# Reshaping a nanobody against an AsnC/Lrp ligand-binding domain

The target was an AsnC/Lrp ligand-binding domain protein from a Candidatus Lokiarchaeota archaeon, annotated as a transcription regulator. The site lay along a helix and a neighbouring strand, and the binder was a 124-residue nanobody.

Target sequence: MKLIIINIKMTECYIFLKIQTGFVEDAVLKLKEMEEVSEANVVTGSIDAIVKVQGDDIQMISNVILKRIHRIDGIERTSTHFIVPL

Starting nanobody: QVQLVESGGGSVQAGGSLRLSCAASGSISRFNYMAWFRQAPGKGREGVAVIKKDGSTADAVKGRFTISQDNAKNTLYLQMNSLKPEDTAMYYCAADRVDFGDDYAFDPDMYLYWGQGTQVTVSS

Co-folded model of the target and the binder:
């Protein structure tokens, strides 16, 4: 017997951001303005911010949402980590 | 604002070679990725070769093309060898400042800066 859980849920990911010194506050404010960004936080350590993003699927996040994030002034590196449901 | 201008395209017989150049209006050392893409009529843009800031490269043409850069001249190159008729396309130089990860290196949607293209035509 195969249990099929068909759940129309948004695809979610965390994006770890390196942001140029002097741009962190403005970049995070712009990230918070995006409807697809559910959380955006400045953090300590080797990265500057972590955002949680939701979209319709992996392709929407990769082709649309990341492209919009990349255009925010000061973004130097992004690392995208899709959430694996357990 | 960065401008990219390709040159070196032209017509060549199959088996021949061409070298494409992409001159940048500013320092290319600030880019994390530079790449060559190509587009045949009626098709989407496809990645051909990518070079990263650390000098590492990858290609999608089984080693026939070599991407390289000269930071002093702010120029990206594509050496195209053993050309085939299926290599006929408009070739585009692309660049981006963000280190968006290698899984996206051949994804044209990740690149912000683009040249106007140079035509390469390979006759049999």
């Amino acid at each position: 017997m195969k249990l099929i859980i068909i759940n129309i849920k948004m695809t979610e990911c965390y994006i770890f951001l390196k942001i140029q010194t002097g741009f962190v506050e403005d970049a995070v404010l712009k990230l918070k303005e995006m409807e697809e960004v559910s959380e955006a936080n400045v953090v300590t350590g080797s990265i500057d911010a972590i955002v949680k993003v939701q979209g319709d699927d992996i392709q929407m996040i990769s082709n649309v949402i990341l492209k919009r994030i990349h255009r925010i002034d000061g973004i130097e590196r992004t690392s995208t980590h899709f959430i694996v449901p357990l | 604002q960065v401008q990219l201008v390709e040159s070196g395209g032209g017509s060549v017989q199959a088996g021949g070679s061409l070298r494409l150049s992409c001159a940048a209006s500013g320092s290319i050392s600030r880019f994390n990725y530079m790449a060559w893409f190509r587009q045949a009529p009626g098709k989407g843009r496809e990645g051909v070769a990518v070079i990263k800031k650390d000098g590492s490269t990858a290609d999608a043409v089984k080693g026939r093309f070599t991407i390289s850069q000269d930071n002093a001249k702010n120029t990206l190159y594509l050496q195209m060898n053993s050309l085939k008729p299926e290599d006929t396309a408009m070739y585009y130089c692309a660049a981006d400042r963000v280190d968006f990860g290698d899984d996206y290196a051949f994804d044209p949607d990740m690149y912000l800066y683009w040249g106007q293209g140079t035509q390469v035509t390979v006759s049999s």

Numbering runs sequentially along each chain, without an antibody scheme. The target's helix presented S62, N63, L66, K67, H70 and R71, and its strand ran from E76 to F82. Every substitution was in the nanobody, as is every residue numbered 96 or above, all in its CDR3 loop.

All structures and binding outcomes here were computed, not measured. Each design was built from and compared with the working design, the best so far.

## Design 1: G101S and Y104F

G101 grazed the target's T78, while Y104 lay against S62 and L66 and hydrogen-bonded to S62. Predicted affinity was essentially unchanged, so the starting nanobody remained the working design. S101 still only grazed T78. F104 lost the hydrogen bond but kept both neighbours, suggesting that the ring mattered more than its hydroxyl.

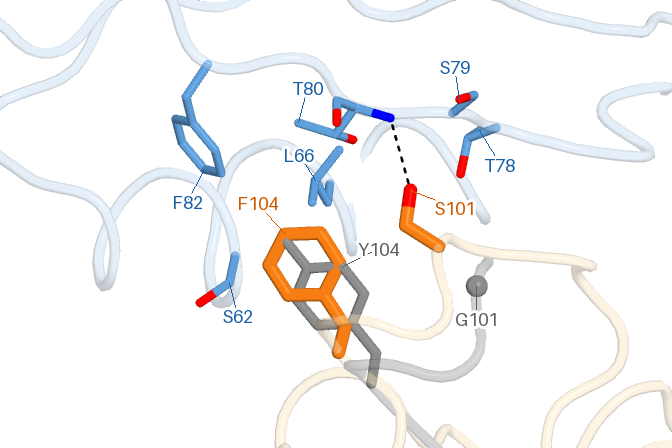
Y104F and G101S near S62, L66, T78, T80 and F82, with old side chains gray, new ones orange and target residues blue. The close-ups each come from a single predicted structure, whose polar contacts are dashed; the text counts only contacts that most of the models share.

## Design 2: D99N and Y104H

D99 paired its backbone with the target's E76 and T78 and formed a salt bridge with R77. Y104 rested on S62 and L66. Predicted affinity fell sharply, and the complex could not be modelled reliably. Losing the negative charge beside R77, or putting a smaller, more polar ring against L66, may have been responsible.

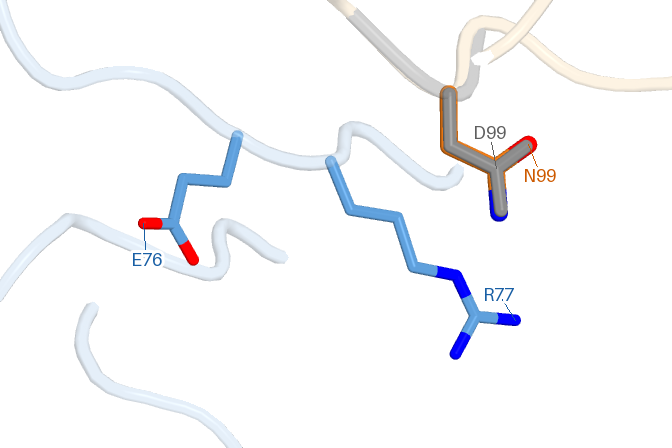
D99N overlaid on the earlier pose, beside target E76 and R77.

## Design 3: R97S, F100Y and L112V

R97 brushed the target's E76, F100 leaned on H70, and L112 lay against R71. This design was predicted to bind far worse and had no dependable pose. An added hydroxyl at 100 or a shorter side chain at 112 could have disturbed the fit against the helix, but the substitutions were not separated.

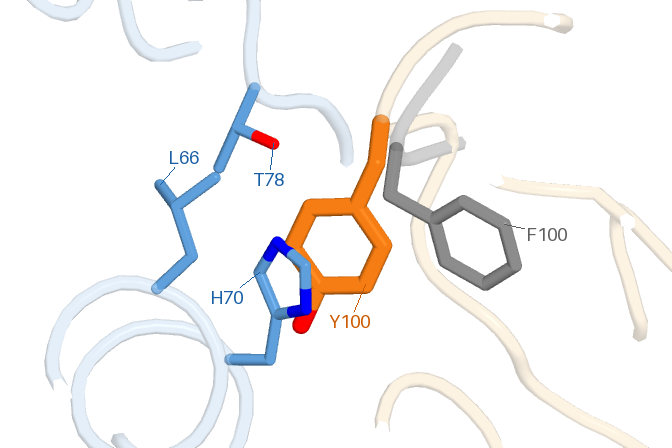
F100Y overlaid on the earlier pose, near target L66, H70 and T78.

## Design 4: N32S and Y104F

N32, in the nanobody's CDR1, had no lasting contact with the target, whereas Y104 touched S62 and L66. The pair gave a predicted gain and became the working design.

F104 now sat against L66 and T80, and D109 reached the target's N63. S32 stayed away from the interface. Since Y104F had brought no gain alongside G101S, the serine may have helped indirectly, though the contacts did not show how.

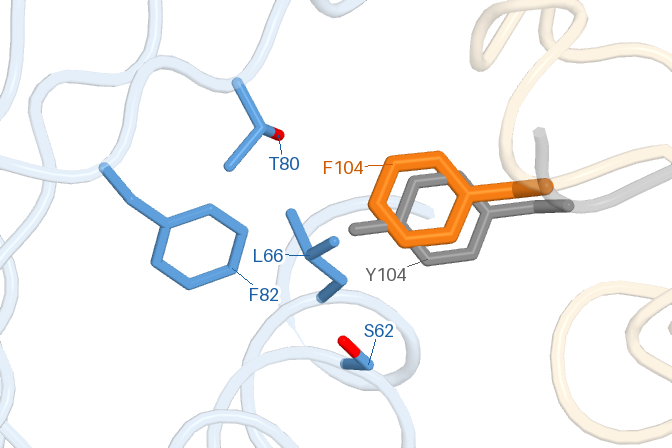
Y104F among target S62, L66, T80 and F82.

## Design 5: F104G and Y111K

F104 covered the target's L66 and T80, and Y111 made no persistent contact. A large predicted loss followed, with no trustworthy binding mode. Glycine probably left L66 exposed and loosened the loop, although Y111 might also have supported the loop's shape.

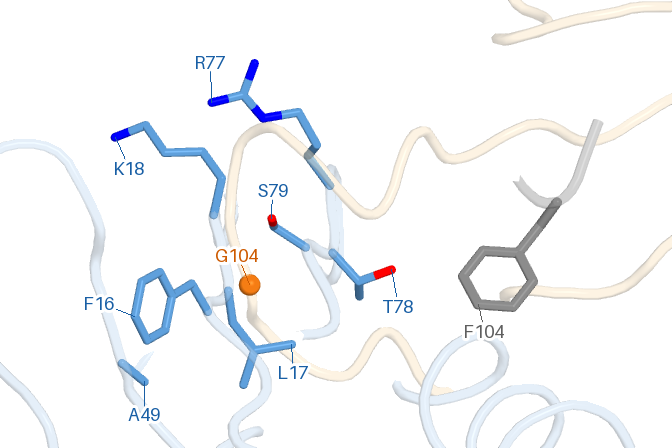
F104G overlaid on the earlier pose, with target F16, L17, K18, A49 and R77 to S79.

## Design 6: D96S and L112Y

Both original residues met the target's R71, D96 through a salt bridge and L112 through side-chain packing. The design ranked far worse, and its placement was uncertain. Serine could not offset the arginine's charge, and tyrosine may have been too bulky beside it.

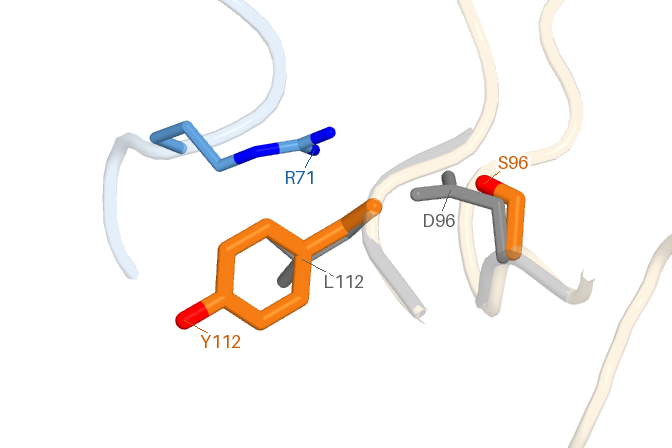
L112Y and D96S overlaid on the earlier pose, around target R71.

## Design 7: G101S, D103L and D107V

G101 skimmed the target's T78, D103 had no regular partner, and D107 lightly touched S62 and N63. Predicted affinity increased greatly, and all three substitutions entered the working design.

S101 formed a backbone-to-backbone hydrogen bond with T78 and also bonded to the backbone of T80. L103 and F104 both met the target's F82, while V107 remained peripheral. D109 gained a salt bridge with K67, and M110 reached H70. Serine had made no such bonds in design 1, so replacing the aspartates with hydrophobic residues may have helped the loop settle along the strand.

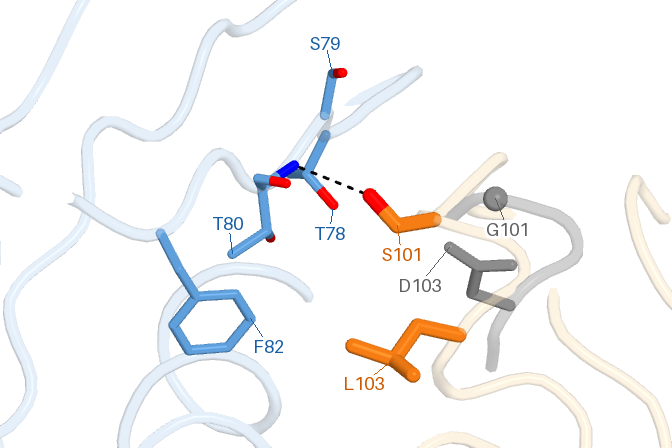
G101S and D103L beside target T78, S79, T80 and F82.

## Design 8: V98A and D109Y

V98 nestled against the target's H70 and R77, while D109 touched N63 and paired with K67. The design was predicted to bind much worse, without a credible pose. Alanine offered less surface for packing and tyrosine removed the charge facing K67, so either could have contributed.

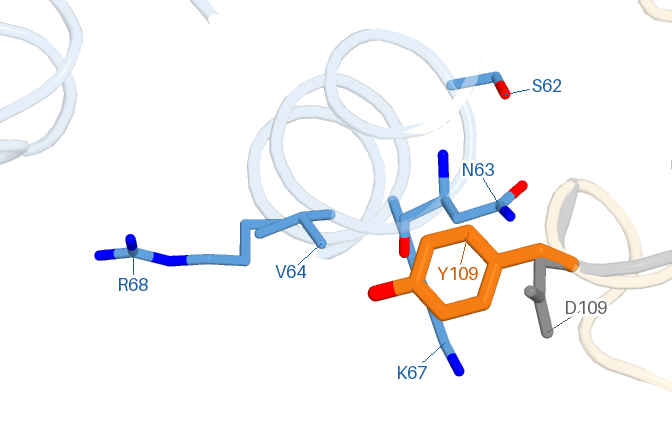
D109Y overlaid on the earlier pose, near target S62, N63, V64, K67 and R68.

## Design 9: S32A, S101G and L103D

S32 lay away from the target, S101 bonded to T78 and T80, and L103 touched F82. Predicted affinity decreased steeply.

G101 merely brushed T78, and neither A32 nor D103 engaged the target. F104 lost F82 and D109 lost its bridge to K67, which a new hydrogen bond from R97 to the H70 backbone did not offset. Because V107 was still present, valine alone seemed insufficient to sustain the earlier gain.

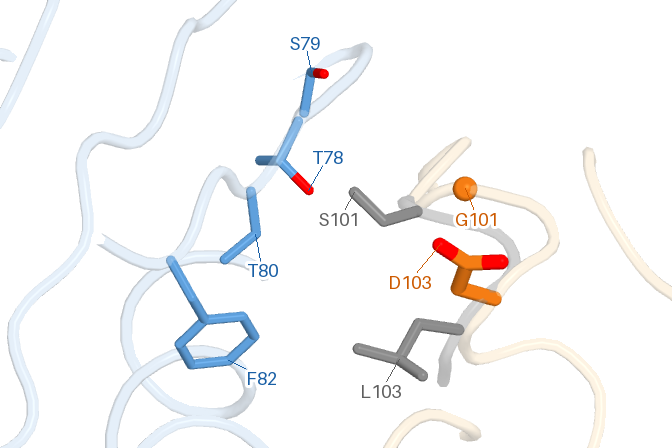
S101G and L103D beside target T78, S79, T80 and F82.

## Design 10: S101A and D109R

S101 was hydrogen-bonded to the target's strand, and D109 lay by N63 and bridged to K67. The result was a large predicted loss and an unresolved binding mode. Arginine would put a positive charge next to K67, a plausible source of repulsion, while alanine lacked serine's hydroxyl.

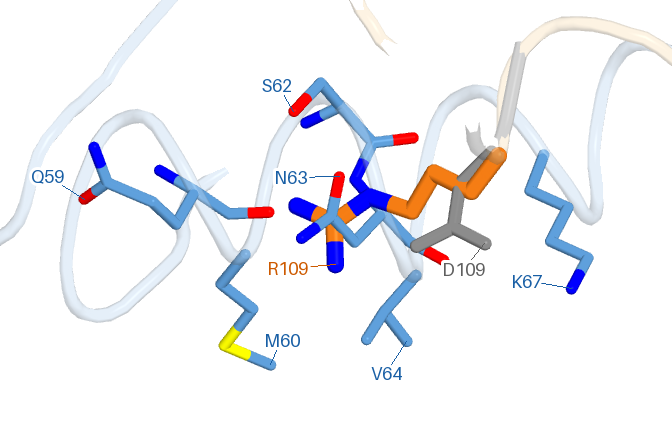
D109R overlaid on the earlier pose, near target Q59, M60, S62 to V64 and K67.

## Design 11: D99Y, F100W and S101G

D99 and S101 held the target's strand from E76 to T80, and F100, between them, rested on H70. This combination ranked far worse and could not be placed with confidence. It removed the charge facing R77, added bulk and made the backbone more flexible, any of which might have upset the strand pairing.

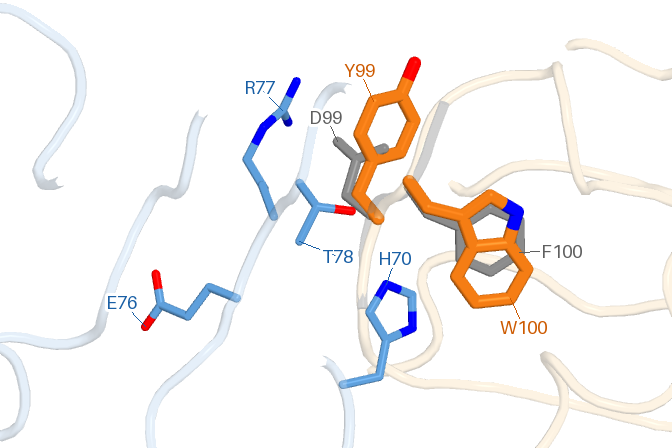
D99Y and F100W near target H70, E76, R77 and T78.

## Design 12: F104Y and M110G

F104 contacted the target's S62, L66, T80 and F82, while M110 lay across S62, L66 and H70. Predicted affinity increased, making this the working design.

Y104 regained its hydrogen bond to S62 and stayed against S62 and L66, whereas G110 only skimmed L66 and R71. V107 and D109 closed onto L66, D109 left N63, and D96 regained its salt bridge with R71. Removing methionine may have let the surrounding loop approach the helix, although the restored hydroxyl could share the credit.

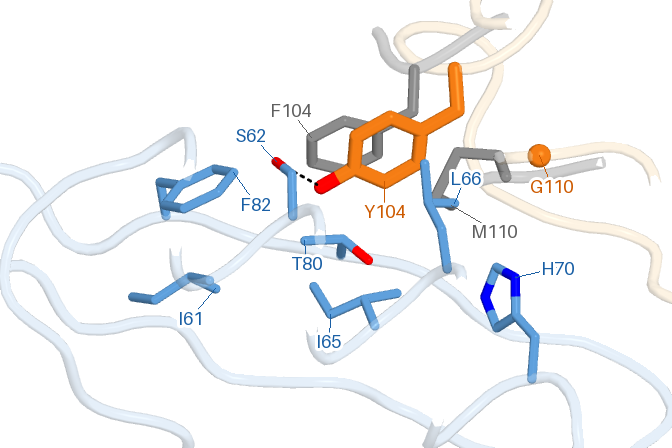
F104Y and M110G among target I61, S62, I65, L66, H70, T80 and F82.

## Design 13: V98Y and G110Y

V98 sat against the target's H70, and G110 made glancing contact with L66 and R71. Predicted binding weakened drastically, and no reliable pose emerged. Adding large rings at both positions probably crowded the space between loop and helix.

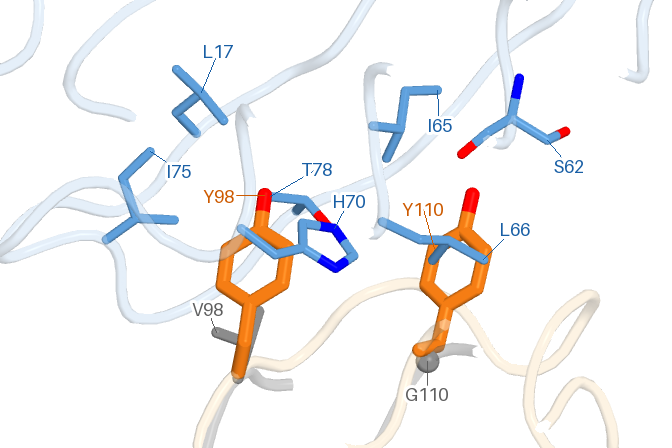
V98Y and G110Y overlaid on the earlier pose, near target L17, S62, I65, L66, H70, I75 and T78.

## Design 14: Y104T, V107Y and L112N

Y104 and V107 shared the target's L66, with Y104 also bonded to S62, and L112 flanked R71. The design ranked much worse, with its orientation left in doubt. Threonine kept a hydroxyl but lacked the ring's reach and surface. Extra bulk at 107 and polarity at 112 may also have spoiled the fit.

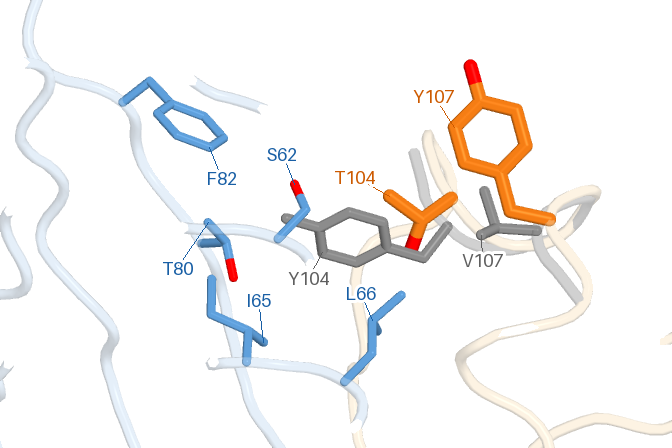
Y104T and V107Y overlaid on the earlier pose, near target S62, I65, L66, T80 and F82.

## Design 15: R97S, F100Q and L112I

R97 was in faint contact with the target's E76, F100 pressed against H70, and L112 against R71. The predicted loss was large.

Q100 left H70 and barely reached T78, while S97 and I112 made no sustained contact. S101 also lost its bond to T80, and V107 left L66. Even leucine's isomer failed to hold R71 here, hinting that shape mattered, though the other substitutions could have shifted the loop.

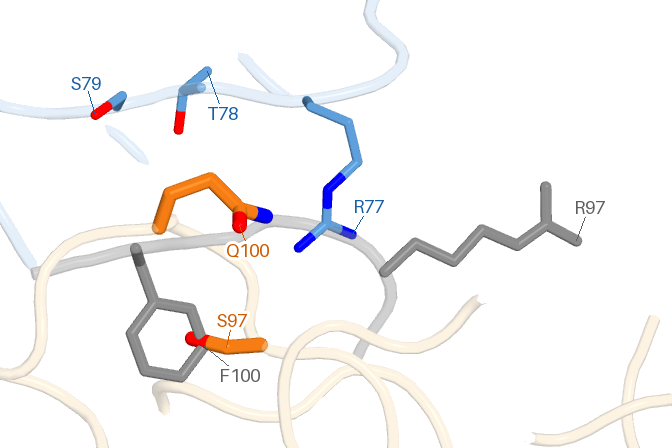
F100Q and R97S near target R77, T78 and S79, with the old binder overlaid on the new pose.

## Design 16: S101G, V107L and G110F

S101 bonded to the target's T78 and T80, V107 touched L66, and G110 grazed L66 and R71. This design was predicted to bind far worse.

F110 spread over S62, L66 and H70, much as methionine had. However, G101 and L107 disengaged, and D109 lost L66. The ring may have displaced its neighbours, and its new contacts apparently could not make up for the lost strand bonds.

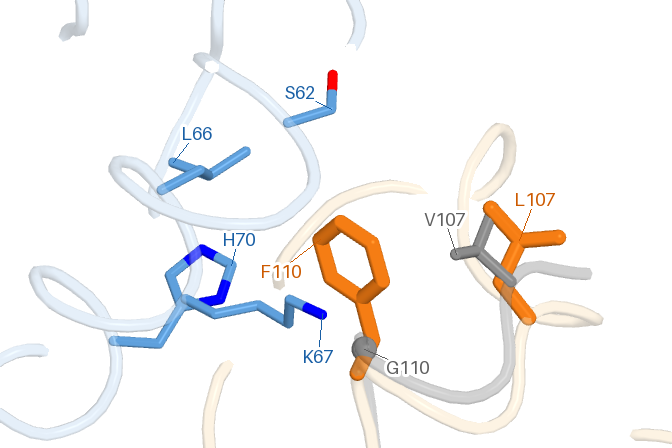
G110F and V107L near target S62, L66, K67 and H70.

## Design 17: D99H and D109A

D99 formed a salt bridge with the target's R77, and D109 formed one with K67 while also touching L66. Predicted affinity decreased.

H99 preserved the backbone bonds to E76 and T78 and hydrogen-bonded to R77, while A109 retained only L66. Both salt bridges were gone, suggesting that charge pairing added strength but was not required to keep the pose.

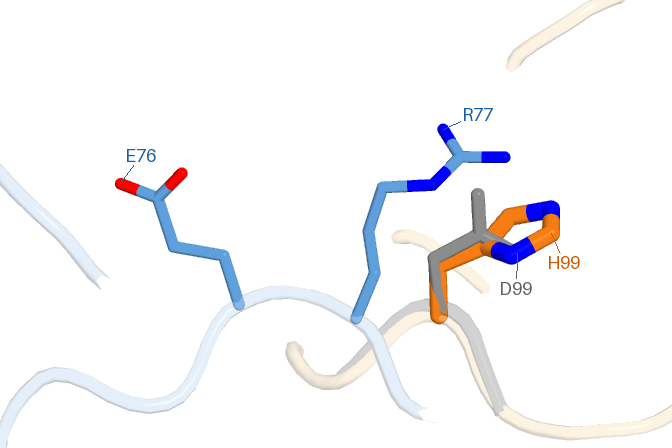
D99H beside target E76 and R77.

## Design 18: D99E and L112F

D99 paired with the target's E76 and T78 and bridged to R77, while L112 rested against R71. The design ranked worse.

E99 kept the backbone bonds and still touched R77, but lost the salt bridge despite its unchanged charge. F112 stayed against R71. Glutamate's extra length probably misplaced its carboxylate, although a cost from phenylalanine could not be excluded.

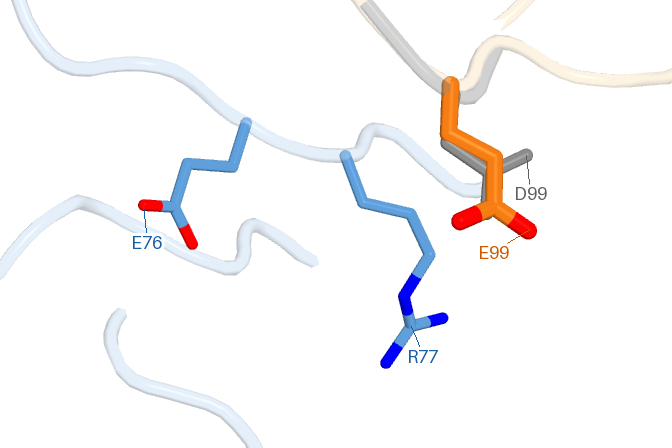
D99E beside target E76 and R77.

## The resulting nanobody

Design 12 was the best overall, ranking far better than the start, with a confidently predicted interface. It carried N32S, G101S, D103L, D107V and M110G, with position 104 back at tyrosine.

Final sequence: QVQLVESGGGSVQAGGSLRLSCAASGSISRFSYMAWFRQAPGKGREGVAVIKKDGSTADAVKGRFTISQDNAKNTLYLQMNSLKPEDTAMYYCAADRVDFSDLYAFVPDGYLYWGQGTQVTVSS

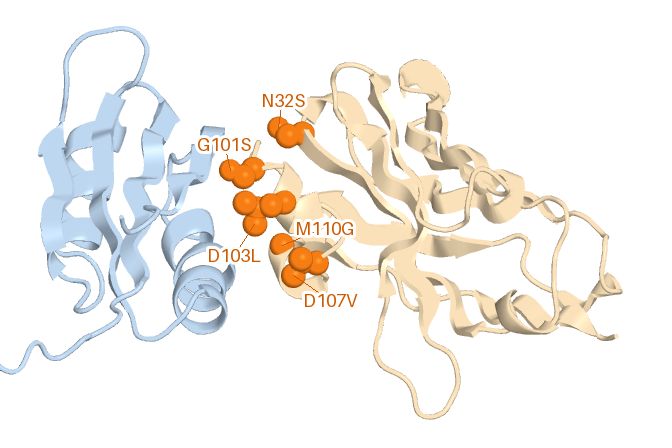
The whole final complex, with the target pale blue, the nanobody pale orange and side chains that differ from the start as orange spheres.

## What this target wants from a binder

The predictions favored a CDR3 that paired with the target's strand while covering its helix. Along the strand, they favored aspartate at 99, bonded to the backbone of E76 and T78 and bridged to R77, and serine at 101, bonded to T78 and T80. Aspartates at 96 and 109 complemented R71 and K67.

Along the helix, they favored V98 and F100 against H70, L112 against R71, and V107 with tyrosine or phenylalanine at 104 against L66. Glycine at 110 seemed to leave room for that arrangement. Leucine at 103 accompanied the largest gain, although it was not among the final interface contacts.

Designs fared worse when they removed the acids facing the target's positive residues, lengthened D99, took serine from 101, shrank the ring at 104, or put aromatic rings at 98, 110 or 112. Because substitutions always came in groups, these preferences are inferences from combinations, and whether any design really binds remains untested.